Q: A leucine sits at the very tip of the target chain, closing a strand of DNA adenine methylase from Desulfofundulus thermocisternus.

The target reads: MYKTYHAQAKEESPRPPVKWAGGKSQLIPRFEQLFPKREYTLYVEPFVGGGAVFFHLLPPRAVLIDSNDELINFYLVVRDNLEALLQDLRRHENTAEYYYRIRALEPGQLTPVERASRFLYLNKTGYNGLWRVNSRGQHNVPFGRYKNPKIVDEPNFRLVSGALKRAEIICDDFSRVLDCADRGAFVYL

The starting design, a 66-residue minibinder, reads: MDKKQLKKALKQAIDEAMALRKEDGGEYNVLVYIDKEDDKVTFIWFKNGEEIKKIIKTEEDLKKIN

Predicted starting complex, target first:
């Protein structure tokens, strides 16, 4: 028998991997019927952020755009290099001293995997999951003081990585959507 | 469908959504569907998950965009 007897359990769908301002997960049931069902050939999201709509729809072909280069690097690493990311994530500590040391790192001096690992760590352990930078681009969110933060949900990240395989992921201004729009496109602005 | 006019219509929707978000603080969004076979584009505006207007632009409507 190929199928395990987890057949009564519902297969899990990916959930957004990061906390992000303006997350829409709880609003999706209100406007889901407005989405086209099977008649679009391309989904485009020019302000992808936390990806709630993308991960709800799971479209077969997508273009995901955001101007935040740390967020986009994170998605690219989850899509293309998840195992290295999962390994790097194991070294993080839930202390204020460690948090501020990690926050102070310059992203430009880190590998893509190290940047993604830092991004997720700060997202999960920083106050209210904020992503905020000063005028010099330096992250300035205080330590969140959570007792036992869950930095990574490995089963979910594997689902997220699989979902992202169908997406082109672009660091650009939202106006890039103007080059993607064509017949059969569904755009969420 | 004229892709230049489609881009103008899409840009107008983006600019409006951005302006409303800055003024109001509400969650303004636009769904845009570019029909596969008919020459029309559907724009559905919503605030906080509720539809507030729906606009269907035909090819002729798109030609009127400046």
């Amino acid at each position: 028998m190929y199928k395990t007897y987890h057949a009564q359990a519902k297969e899990e769908s990916p959930r957004p991997p990061v906390k992000w301002a303006g997350g829409k997960s709880q609003l999706i049931p209100r406007f889901e019927q407005l989405f086209p069902k099977r008649e679009y050939t391309l989904y485009v999201e020019p302000f992808v952020g936390g990806g709630a709509v993308f991960f709800h729809l799971l479209p077969p072909r997508a273009v995901l755009i955001d101007s935040n280069d740390e967020l986009i690097n994170f998605y690219l690493v989850v899509r293309d290099n998840l195992e290295a990311l999962l390994q790097d994530l194991r070294r993080h500590e839930n202390t204020a001293e460690y948090y501020y040391r990690i926050r102070a790192l310059e992203p430009g001096q880190l590998t893509p995997v190290e940047r993604a690992s830092r991004f997720l760590y700060l997202n999960k352990t920083g106050y209210n999951g904020l992503w905020r930078v000063n005028s010099r681009g330096q992250h300035n969110v205080p330590f969140g003081r959570y007792k036992n933060p869950k930095i990574v949900d490995e089963p979910n990240f594997r689902l997220v990585s699989g979902a992202l395989k169908r997406a082109e992921i672009i660091c650009d201004d939202f106006s890039r959507v103007l080059d993607c729009a064509d017949r059969g496109a569904f755009v969420y602005l | 469908m004229d892709k230049k006019q489609l881009k103008k219509a899409l840009k107008q929707a983006i600019d409006e959504a951005m302006a409303l978000r800055k003024e109001d603080g509400g969650e303004y969004n636009v769904l845009v569907y570019i029909d596969k076979e008919d020459d029309k584009v559907t724009f559905i505006w919503f605030k906080n998950g509720e539809e507030i207007k729906k606009i269907i632009k035909t090819e002729e409507d798109l030609k009127k965009i400046n």

How do they meet?

A: The binder's first strand pairs with target Gly184 to Leu189, while its helix covers target Phe174 and Leu178. Every structure and binding verdict here is computed, not measured. Each variant is compared with the template, the best design so far. Substituted residues are always the binder's, and the partners they touch are the target's.

Q: Take lysine 3 to histidine, leucine 10 to histidine, arginine 21 to glycine and asparagine 29 to tyrosine. Lys3 pairs with Asp182, Leu10 rests on Leu178, and Arg21 and Asn29 hydrogen-bond to Leu189's backbone. Does this favour binding or disfavour it?

A: The prediction strongly disfavours it. No reliable bound arrangement emerges, so no single substitution can be blamed.

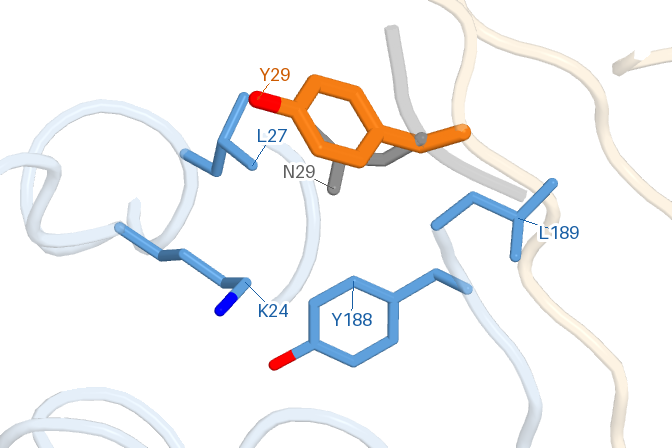
Asparagine 29 to tyrosine near target Tyr188 and Leu189, with the old side chain gray, the new one orange and target residues blue. Dashes in these pictures mark polar contacts in a single prediction; a bond that most other predictions lack is treated as absent in the text.

Q: Next come isoleucine 14 to leucine, tyrosine 33 to proline, glycine 49 to serine and glutamate 51 to tyrosine. Ile14 touches Phe174 and Leu189, Tyr33 touches Pro36, Tyr40 and Phe186, and the others only graze the target. Does binding get worse or better?

A: Most likely neither. Leu14 keeps Phe174, Pro33 meets Arg38 and Phe186, and Ser49's backbone bonds to Arg30, perhaps offsetting lost packing. The template stays.

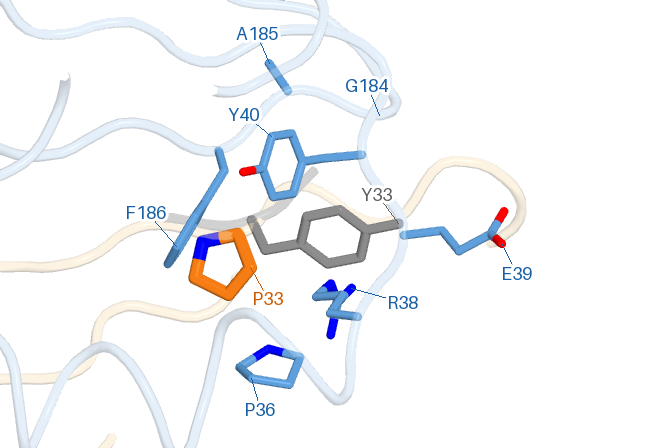
Tyrosine 33 to proline near target Pro36, Arg38 and Phe186.

Q: Gln5 has no lasting partner, and Asn48 brushes Leu27 and Arg30. Are glutamine 5 to lysine and asparagine 48 to phenylalanine tolerated without loss of affinity?

A: Yes, predicted affinity even improves, and both enter the template. Lys5 stays free, while Phe48's backbone hydrogen-bonds to Arg30. The loop may sit better, though neither substitution is tested alone.

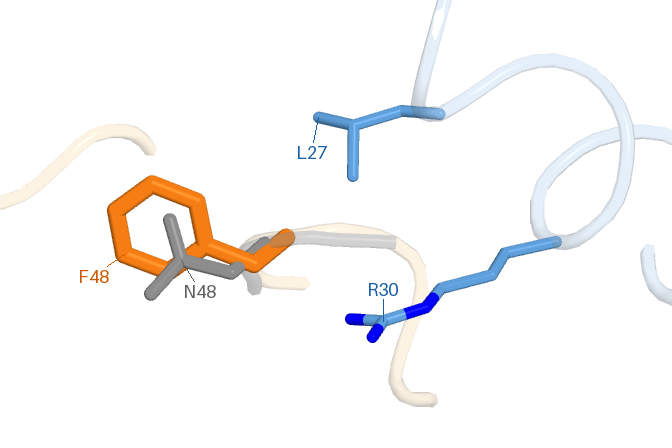
Asparagine 48 to phenylalanine near target Leu27 and Arg30.

Q: Consider lysine 7 to asparagine, aspartate 35 to valine, aspartate 38 to proline and phenylalanine 48 to leucine. Lys7 contacts Leu178 and Asp179, both aspartates pair with target Arg38, and Phe48 bonds to Arg30. Would these compromise the binder's hold?

A: Yes, severely in the prediction. The binder shifts, Val35 meets Gly184, and those salt bridges and the Arg30 bond vanish. Losing several polar anchors together is a plausible cause.

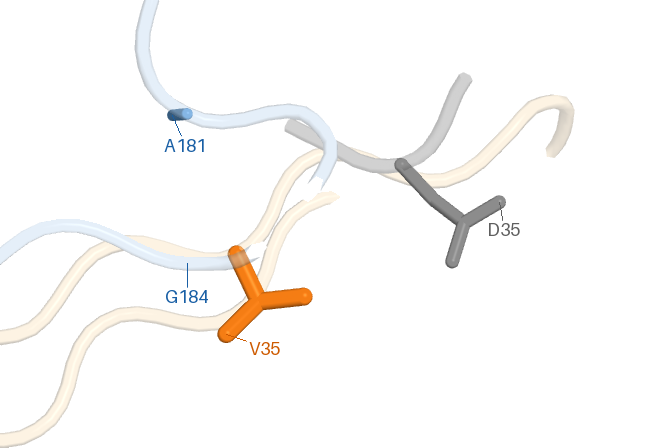
Aspartate 35 to valine near target Ala181 and Gly184, with the old binder laid onto the new pose.

Q: Ala17, on the helix, makes no steady contact. Any binding benefit from alanine 17 to leucine?

A: Yes, a predicted benefit, and it joins the template. Leu17 reaches Leu189, so the longer nonpolar side chain probably buries more of the target's tip.

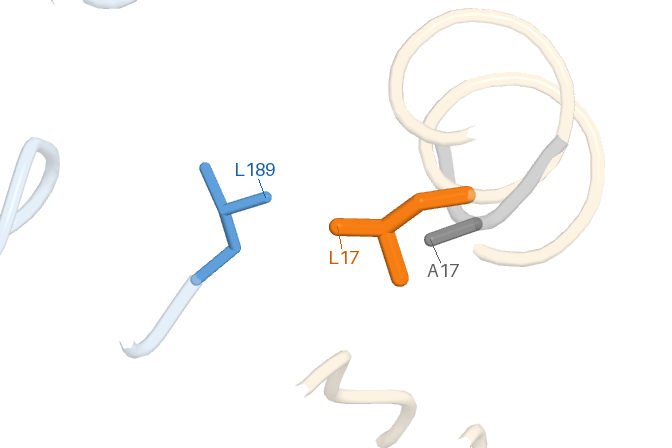
Alanine 17 to leucine near target Leu189.

Q: Now isoleucine 14 to leucine, asparagine 29 to glycine, leucine 31 to alanine and tyrosine 33 to asparagine. Ile14 covers Phe174 and Leu189, Asn29 bonds to Tyr188 and Leu189, Leu31 touches Leu34, Phe35, Phe186 and Tyr188, and Tyr33 spans Pro36 to Tyr40. Is binding favoured or disfavoured?

A: Neither, the prediction suggests, so the template stands. Leu14 touches Phe47 and Phe174, Gly29 loses its bonds, Ala31 keeps only Phe186, and Asn33 only Pro36. Backbone pairing may matter more than these strand side chains.

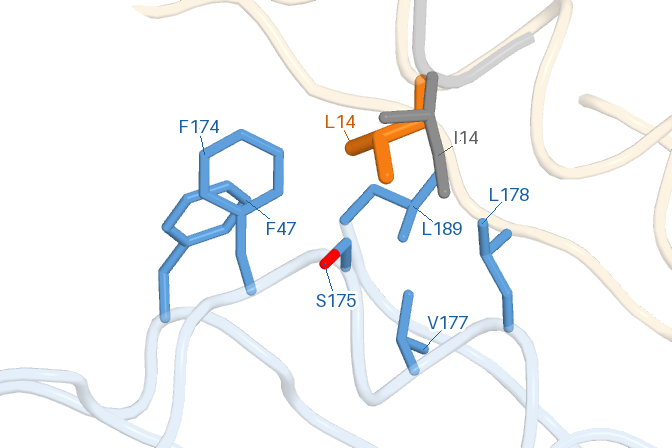
Isoleucine 14 to leucine near target Phe47, Phe174 and Leu189.

Q: Tyr28 skims Leu189, while Val32 packs against Val187 and pairs with its backbone. Is binding worse or better with tyrosine 28 to leucine and valine 32 to asparagine?

A: Much worse, most likely. Leu28 has no partner, and Asn32 loses the pairing. Asparagine, polar and a poor strand former, probably suits this greasy spot badly, though it is not tested alone.

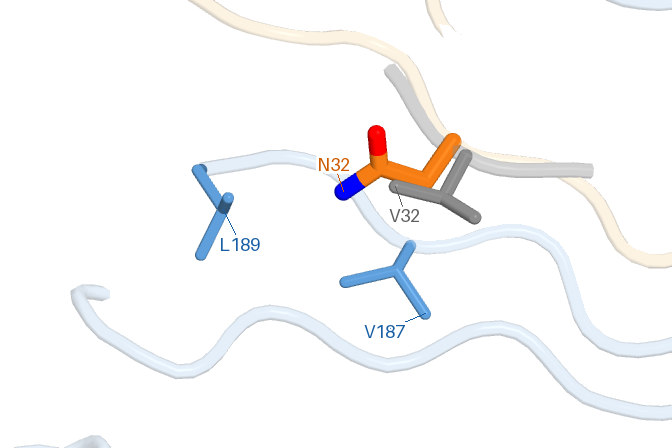
Valine 32 to asparagine near target Val187 and Leu189.

Q: Asn29 hydrogen-bonds to Tyr188 and Leu189's backbone. Is asparagine 29 to histidine tolerated?

A: Yes, with predicted affinity essentially unchanged, so the template keeps asparagine. His29 preserves both bonds, apparently doing the same job, and its added contacts with Lys24 and Leu27 bring no evident gain.

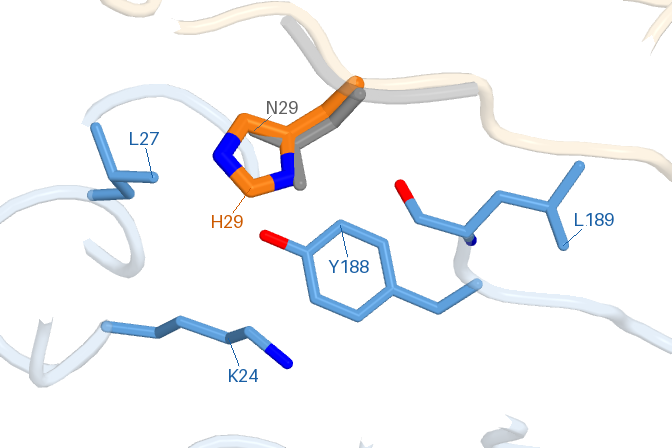
Asparagine 29 to histidine near target Lys24, Leu27, Tyr188 and Leu189.

Q: Ile14 and Leu17 both touch Leu189, and Ile14 also meets Phe174. Would isoleucine 14 to glutamine with leucine 17 to valine compromise the hold?

A: Yes, the modelled hold weakens greatly. Gln14 retains Phe174, but neither residue reaches Leu189. One turning polar and the other shorter probably leaves this hydrophobic patch poorly covered.

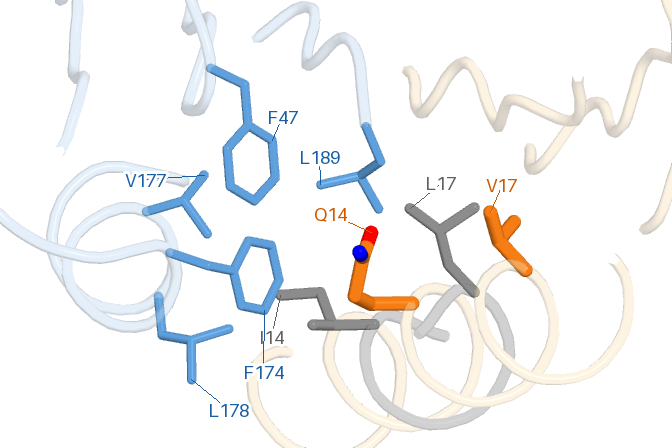
Isoleucine 14 to glutamine and leucine 17 to valine near target Phe174 and Leu189.

Q: Lys7 now only brushes Leu178, Asp179 and Ala181. Tyr33 touches Pro36, Arg38 and Tyr40 and bonds to Glu39's backbone. Any benefit from lysine 7 to tyrosine and tyrosine 33 to glutamate?

A: None; the pair is a predicted liability. Tyr7 gains Leu178, and Glu33 keeps only Pro36. Asparagine is accepted there with that same contact, so charge may be responsible, with target Glu39 and Asp179 near the two sites.

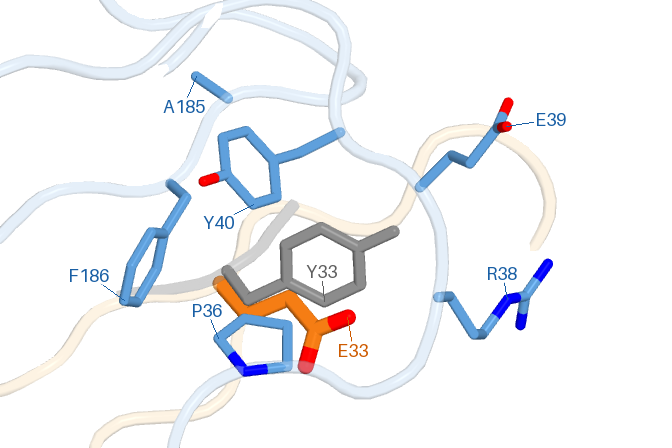
Tyrosine 33 to glutamate near target Pro36, Arg38, Glu39 and Tyr40.

Q: Take leucine 6 to arginine, leucine 17 to asparagine, leucine 31 to isoleucine and aspartate 39 to valine. Leu6 touches Ala181, Leu17 touches Leu189, Leu31 sits among Leu34, Phe35, Phe186 and Tyr188, and Asp39 pairs with Arg183. Favourable for binding, or not?

A: Predicted binding hardly moves, and neither does the template. Asn17 and Val39 largely let go, and Ile31 loses Tyr188. A new salt bridge from Arg6 to Asp182 may compensate.

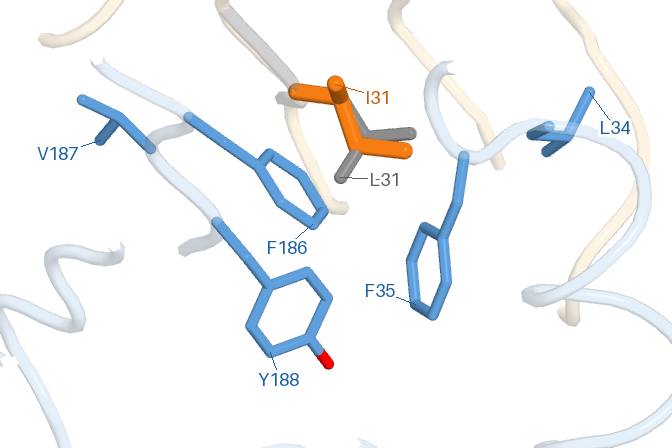
Leucine 31 to isoleucine near target Leu34, Phe35, Phe186 and Tyr188.

Q: What about leucine 10 to phenylalanine, leucine 17 to histidine, methionine 18 to isoleucine and valine 32 to glutamate? These residues meet Leu178, Leu189, Phe174 and Val187, respectively. Worse or better?

A: Far worse, most likely, with no credible complex predicted. Burying a charge at binder position 32 or crowding position 10 could each do this, but that is conjecture.

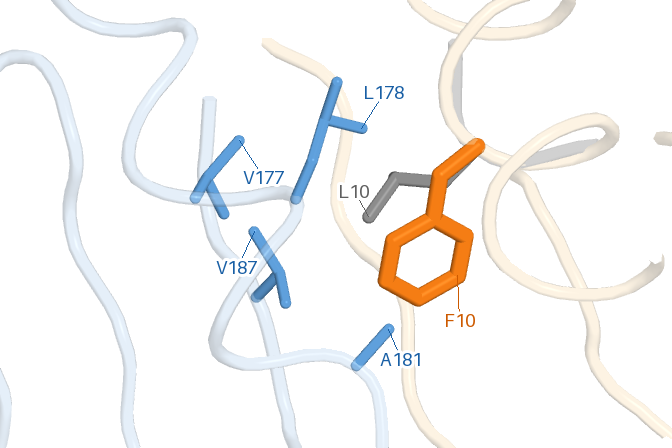
Leucine 10 to phenylalanine near target Val177, Leu178 and Val187, with the variant laid onto the earlier design's pose.

Q: Consider alanine 13 to valine, asparagine 29 to histidine, tyrosine 33 to asparagine and glutamate 51 to leucine. Ala13 has no partner, Asn29 bonds to Tyr188 and Leu189, Tyr33 spans Pro36 to Tyr40, and Glu51 grazes Leu34. Are they tolerated?

A: Yes, and computed affinity improves, so all four enter the template. Val13 brushes Leu189, His29 keeps both bonds, Asn33 touches Pro36, and Leu51 is free. Binder Val32 also gains Leu189, and binder Met18 gains Phe47. Snugger packing may explain it, but no single substitution can take credit.

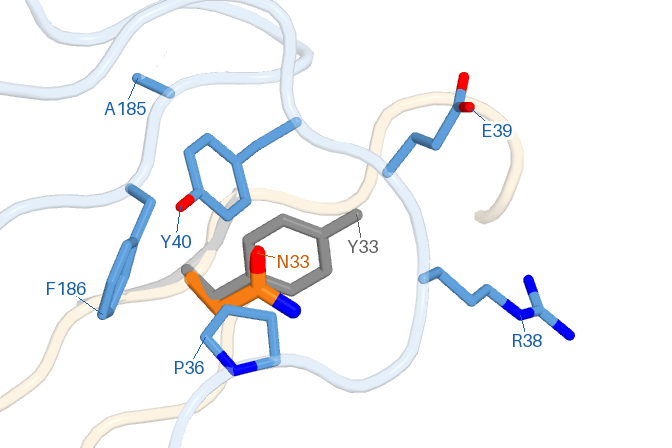
Tyrosine 33 to asparagine near target Pro36, Glu39 and Tyr40.

Q: His29 bonds to Tyr188 and Leu189, and Val32 nestles against Val187 and Leu189. Would histidine 29 to leucine and valine 32 to leucine compromise the hold?

A: Yes, badly, by prediction. Leu29 touches Phe31 and Tyr188 without hydrogen bonds, and Leu32 keeps its backbone pairing but loses Leu189. Gly29 also lacks those bonds in a tolerated variant, so poor fit of either leucine seems likelier.

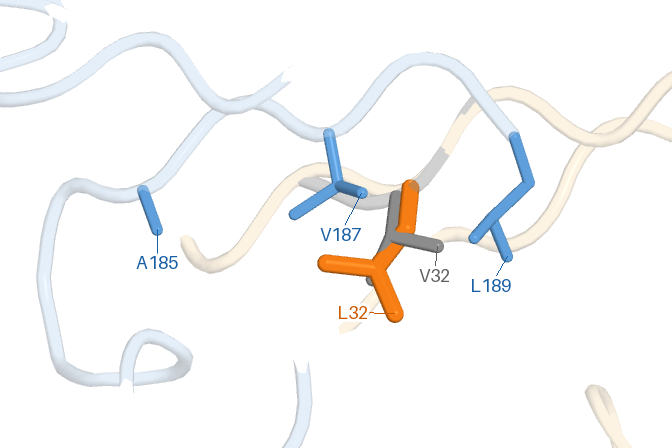
Valine 32 to leucine near target Ala185, Val187 and Leu189.

Q: Besides making those bonds, His29 leans on Lys24. Any benefit from histidine 29 to asparagine?

A: No predicted benefit and no harm, so histidine stays. Asn29 makes the same bonds without touching Lys24, suggesting the two are interchangeable.

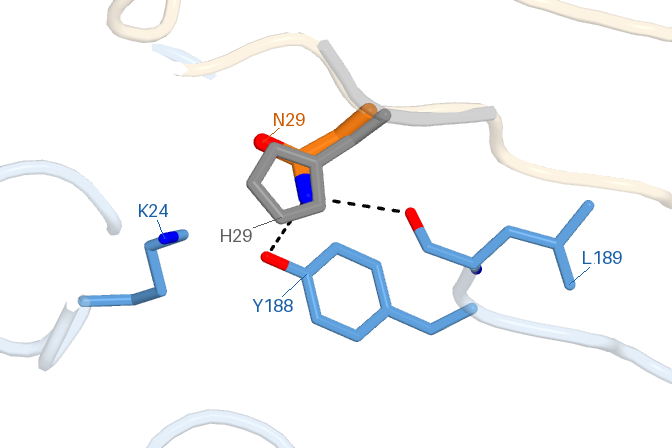
Histidine 29 to asparagine near target Lys24, Tyr188 and Leu189.

Q: Now leucine 6 to arginine, glutamate 27 to methionine, isoleucine 34 to alanine and glutamate 37 to methionine. Leu6 and Ile34 touch Ala181, Ile34 also meets Asp182, Glu27 pairs with Lys24, and Glu37 skims Arg38 and Arg183. Does this favour binding?

A: The prediction disfavours it. Arg6 pairs with Asp182, Met27 meets Leu27, Met37 meets Arg38, and Ala34 keeps only its backbone bonds. Uncovering Ala181 and losing the Lys24 bridge may outweigh the gains.

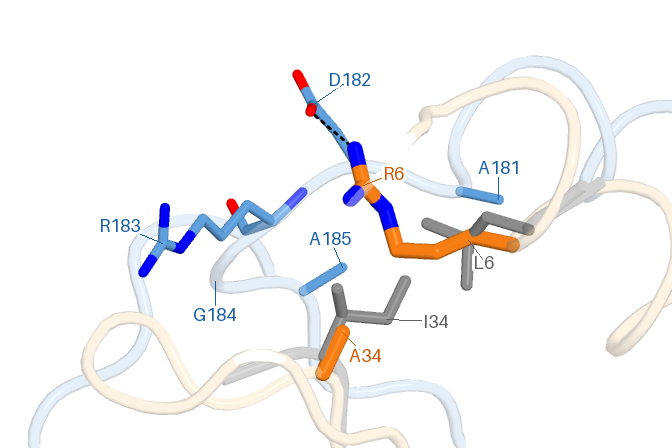
Isoleucine 34 to alanine and leucine 6 to arginine near target Ala181, Asp182 and Arg183.

Q: Take lysine 11 to tyrosine, glutamate 37 to arginine, aspartate 38 to glutamate and phenylalanine 48 to valine. Lys11 touches Leu178, Glu37 lies near target Arg38 and Arg183, Asp38 bonds to both, and Phe48 bonds to Arg30. Is binding worse or better?

A: Much worse, most likely. Arg37 brings positive charge beside target Arg38, Glu38 loses both bonds, Tyr11 scarcely reaches Leu178, and Val48 trades Arg30 for Leu27. Repulsion and lost anchors probably add up.

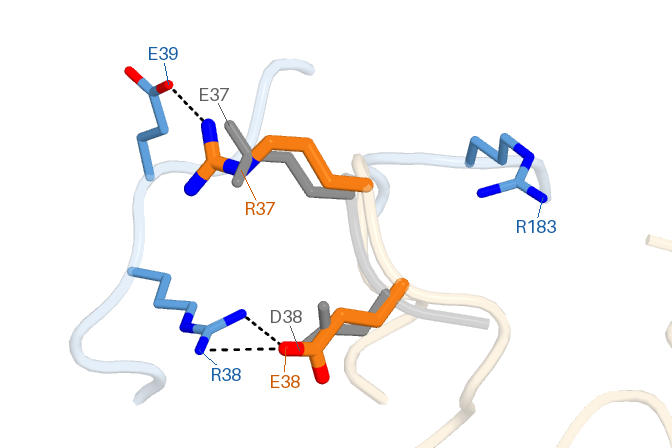
Aspartate 38 to glutamate and glutamate 37 to arginine near target Arg38, Glu39 and Arg183.

Q: Glu50 forms a salt bridge with Arg30. Is glutamate 50 to leucine tolerated?

A: Yes, with predicted affinity about the same, so the template stands. Leu50 merely grazes Arg30. That bridge seems dispensable, and a new one between binder Lys36 and target Glu39 may compensate.

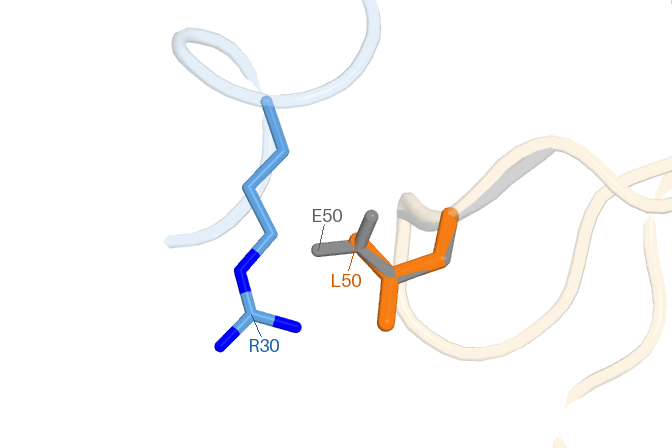
Glutamate 50 to leucine near target Arg30.

Q: Which design is best overall?

A: The template carrying Lys5, Val13, Leu17, His29, Asn33, Phe48 and Leu51. It is predicted to bind far better than the start, with a confidently modelled interface.

Its sequence reads: MDKKKLKKALKQVIDELMALRKEDGGEYHVLVNIDKEDDKVTFIWFKFGELIKKIIKTEEDLKKIN

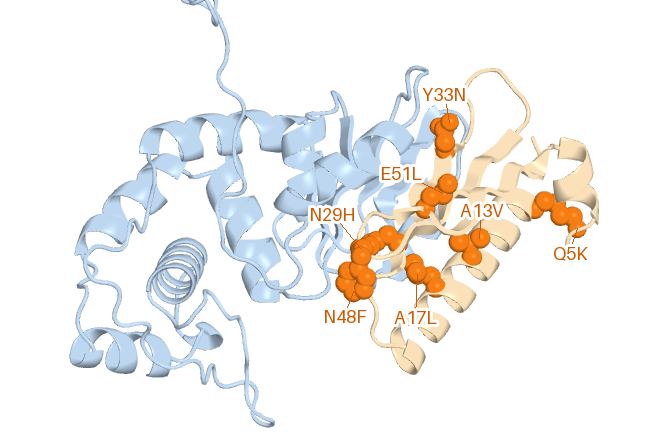
The final complex, with the target pale blue, the binder pale orange and side chains that differ from the start as orange spheres.

Q: What does this target want from a binder?

A: The predictions favour a strand whose Val30, Val32 and Ile34 pair with the backbone of target Gly184 to Leu189. Beside it, binder Leu10, Ile14, Leu17 and Met18 supply nonpolar cover for target Leu178, Phe174 and Leu189. At the rim, they favour binder aspartates facing target Arg38 and Arg183, and Phe48 beside target Arg30. Binder position 29 takes asparagine or histidine equally, while 31, 33 and 50 allow some latitude.

Avoid replacing binder Val32 or Phe48, putting rings at position 10, making position 14 polar, or placing positive charge beside target Arg38. Each appears only in variants predicted to be much weaker, though always alongside other substitutions.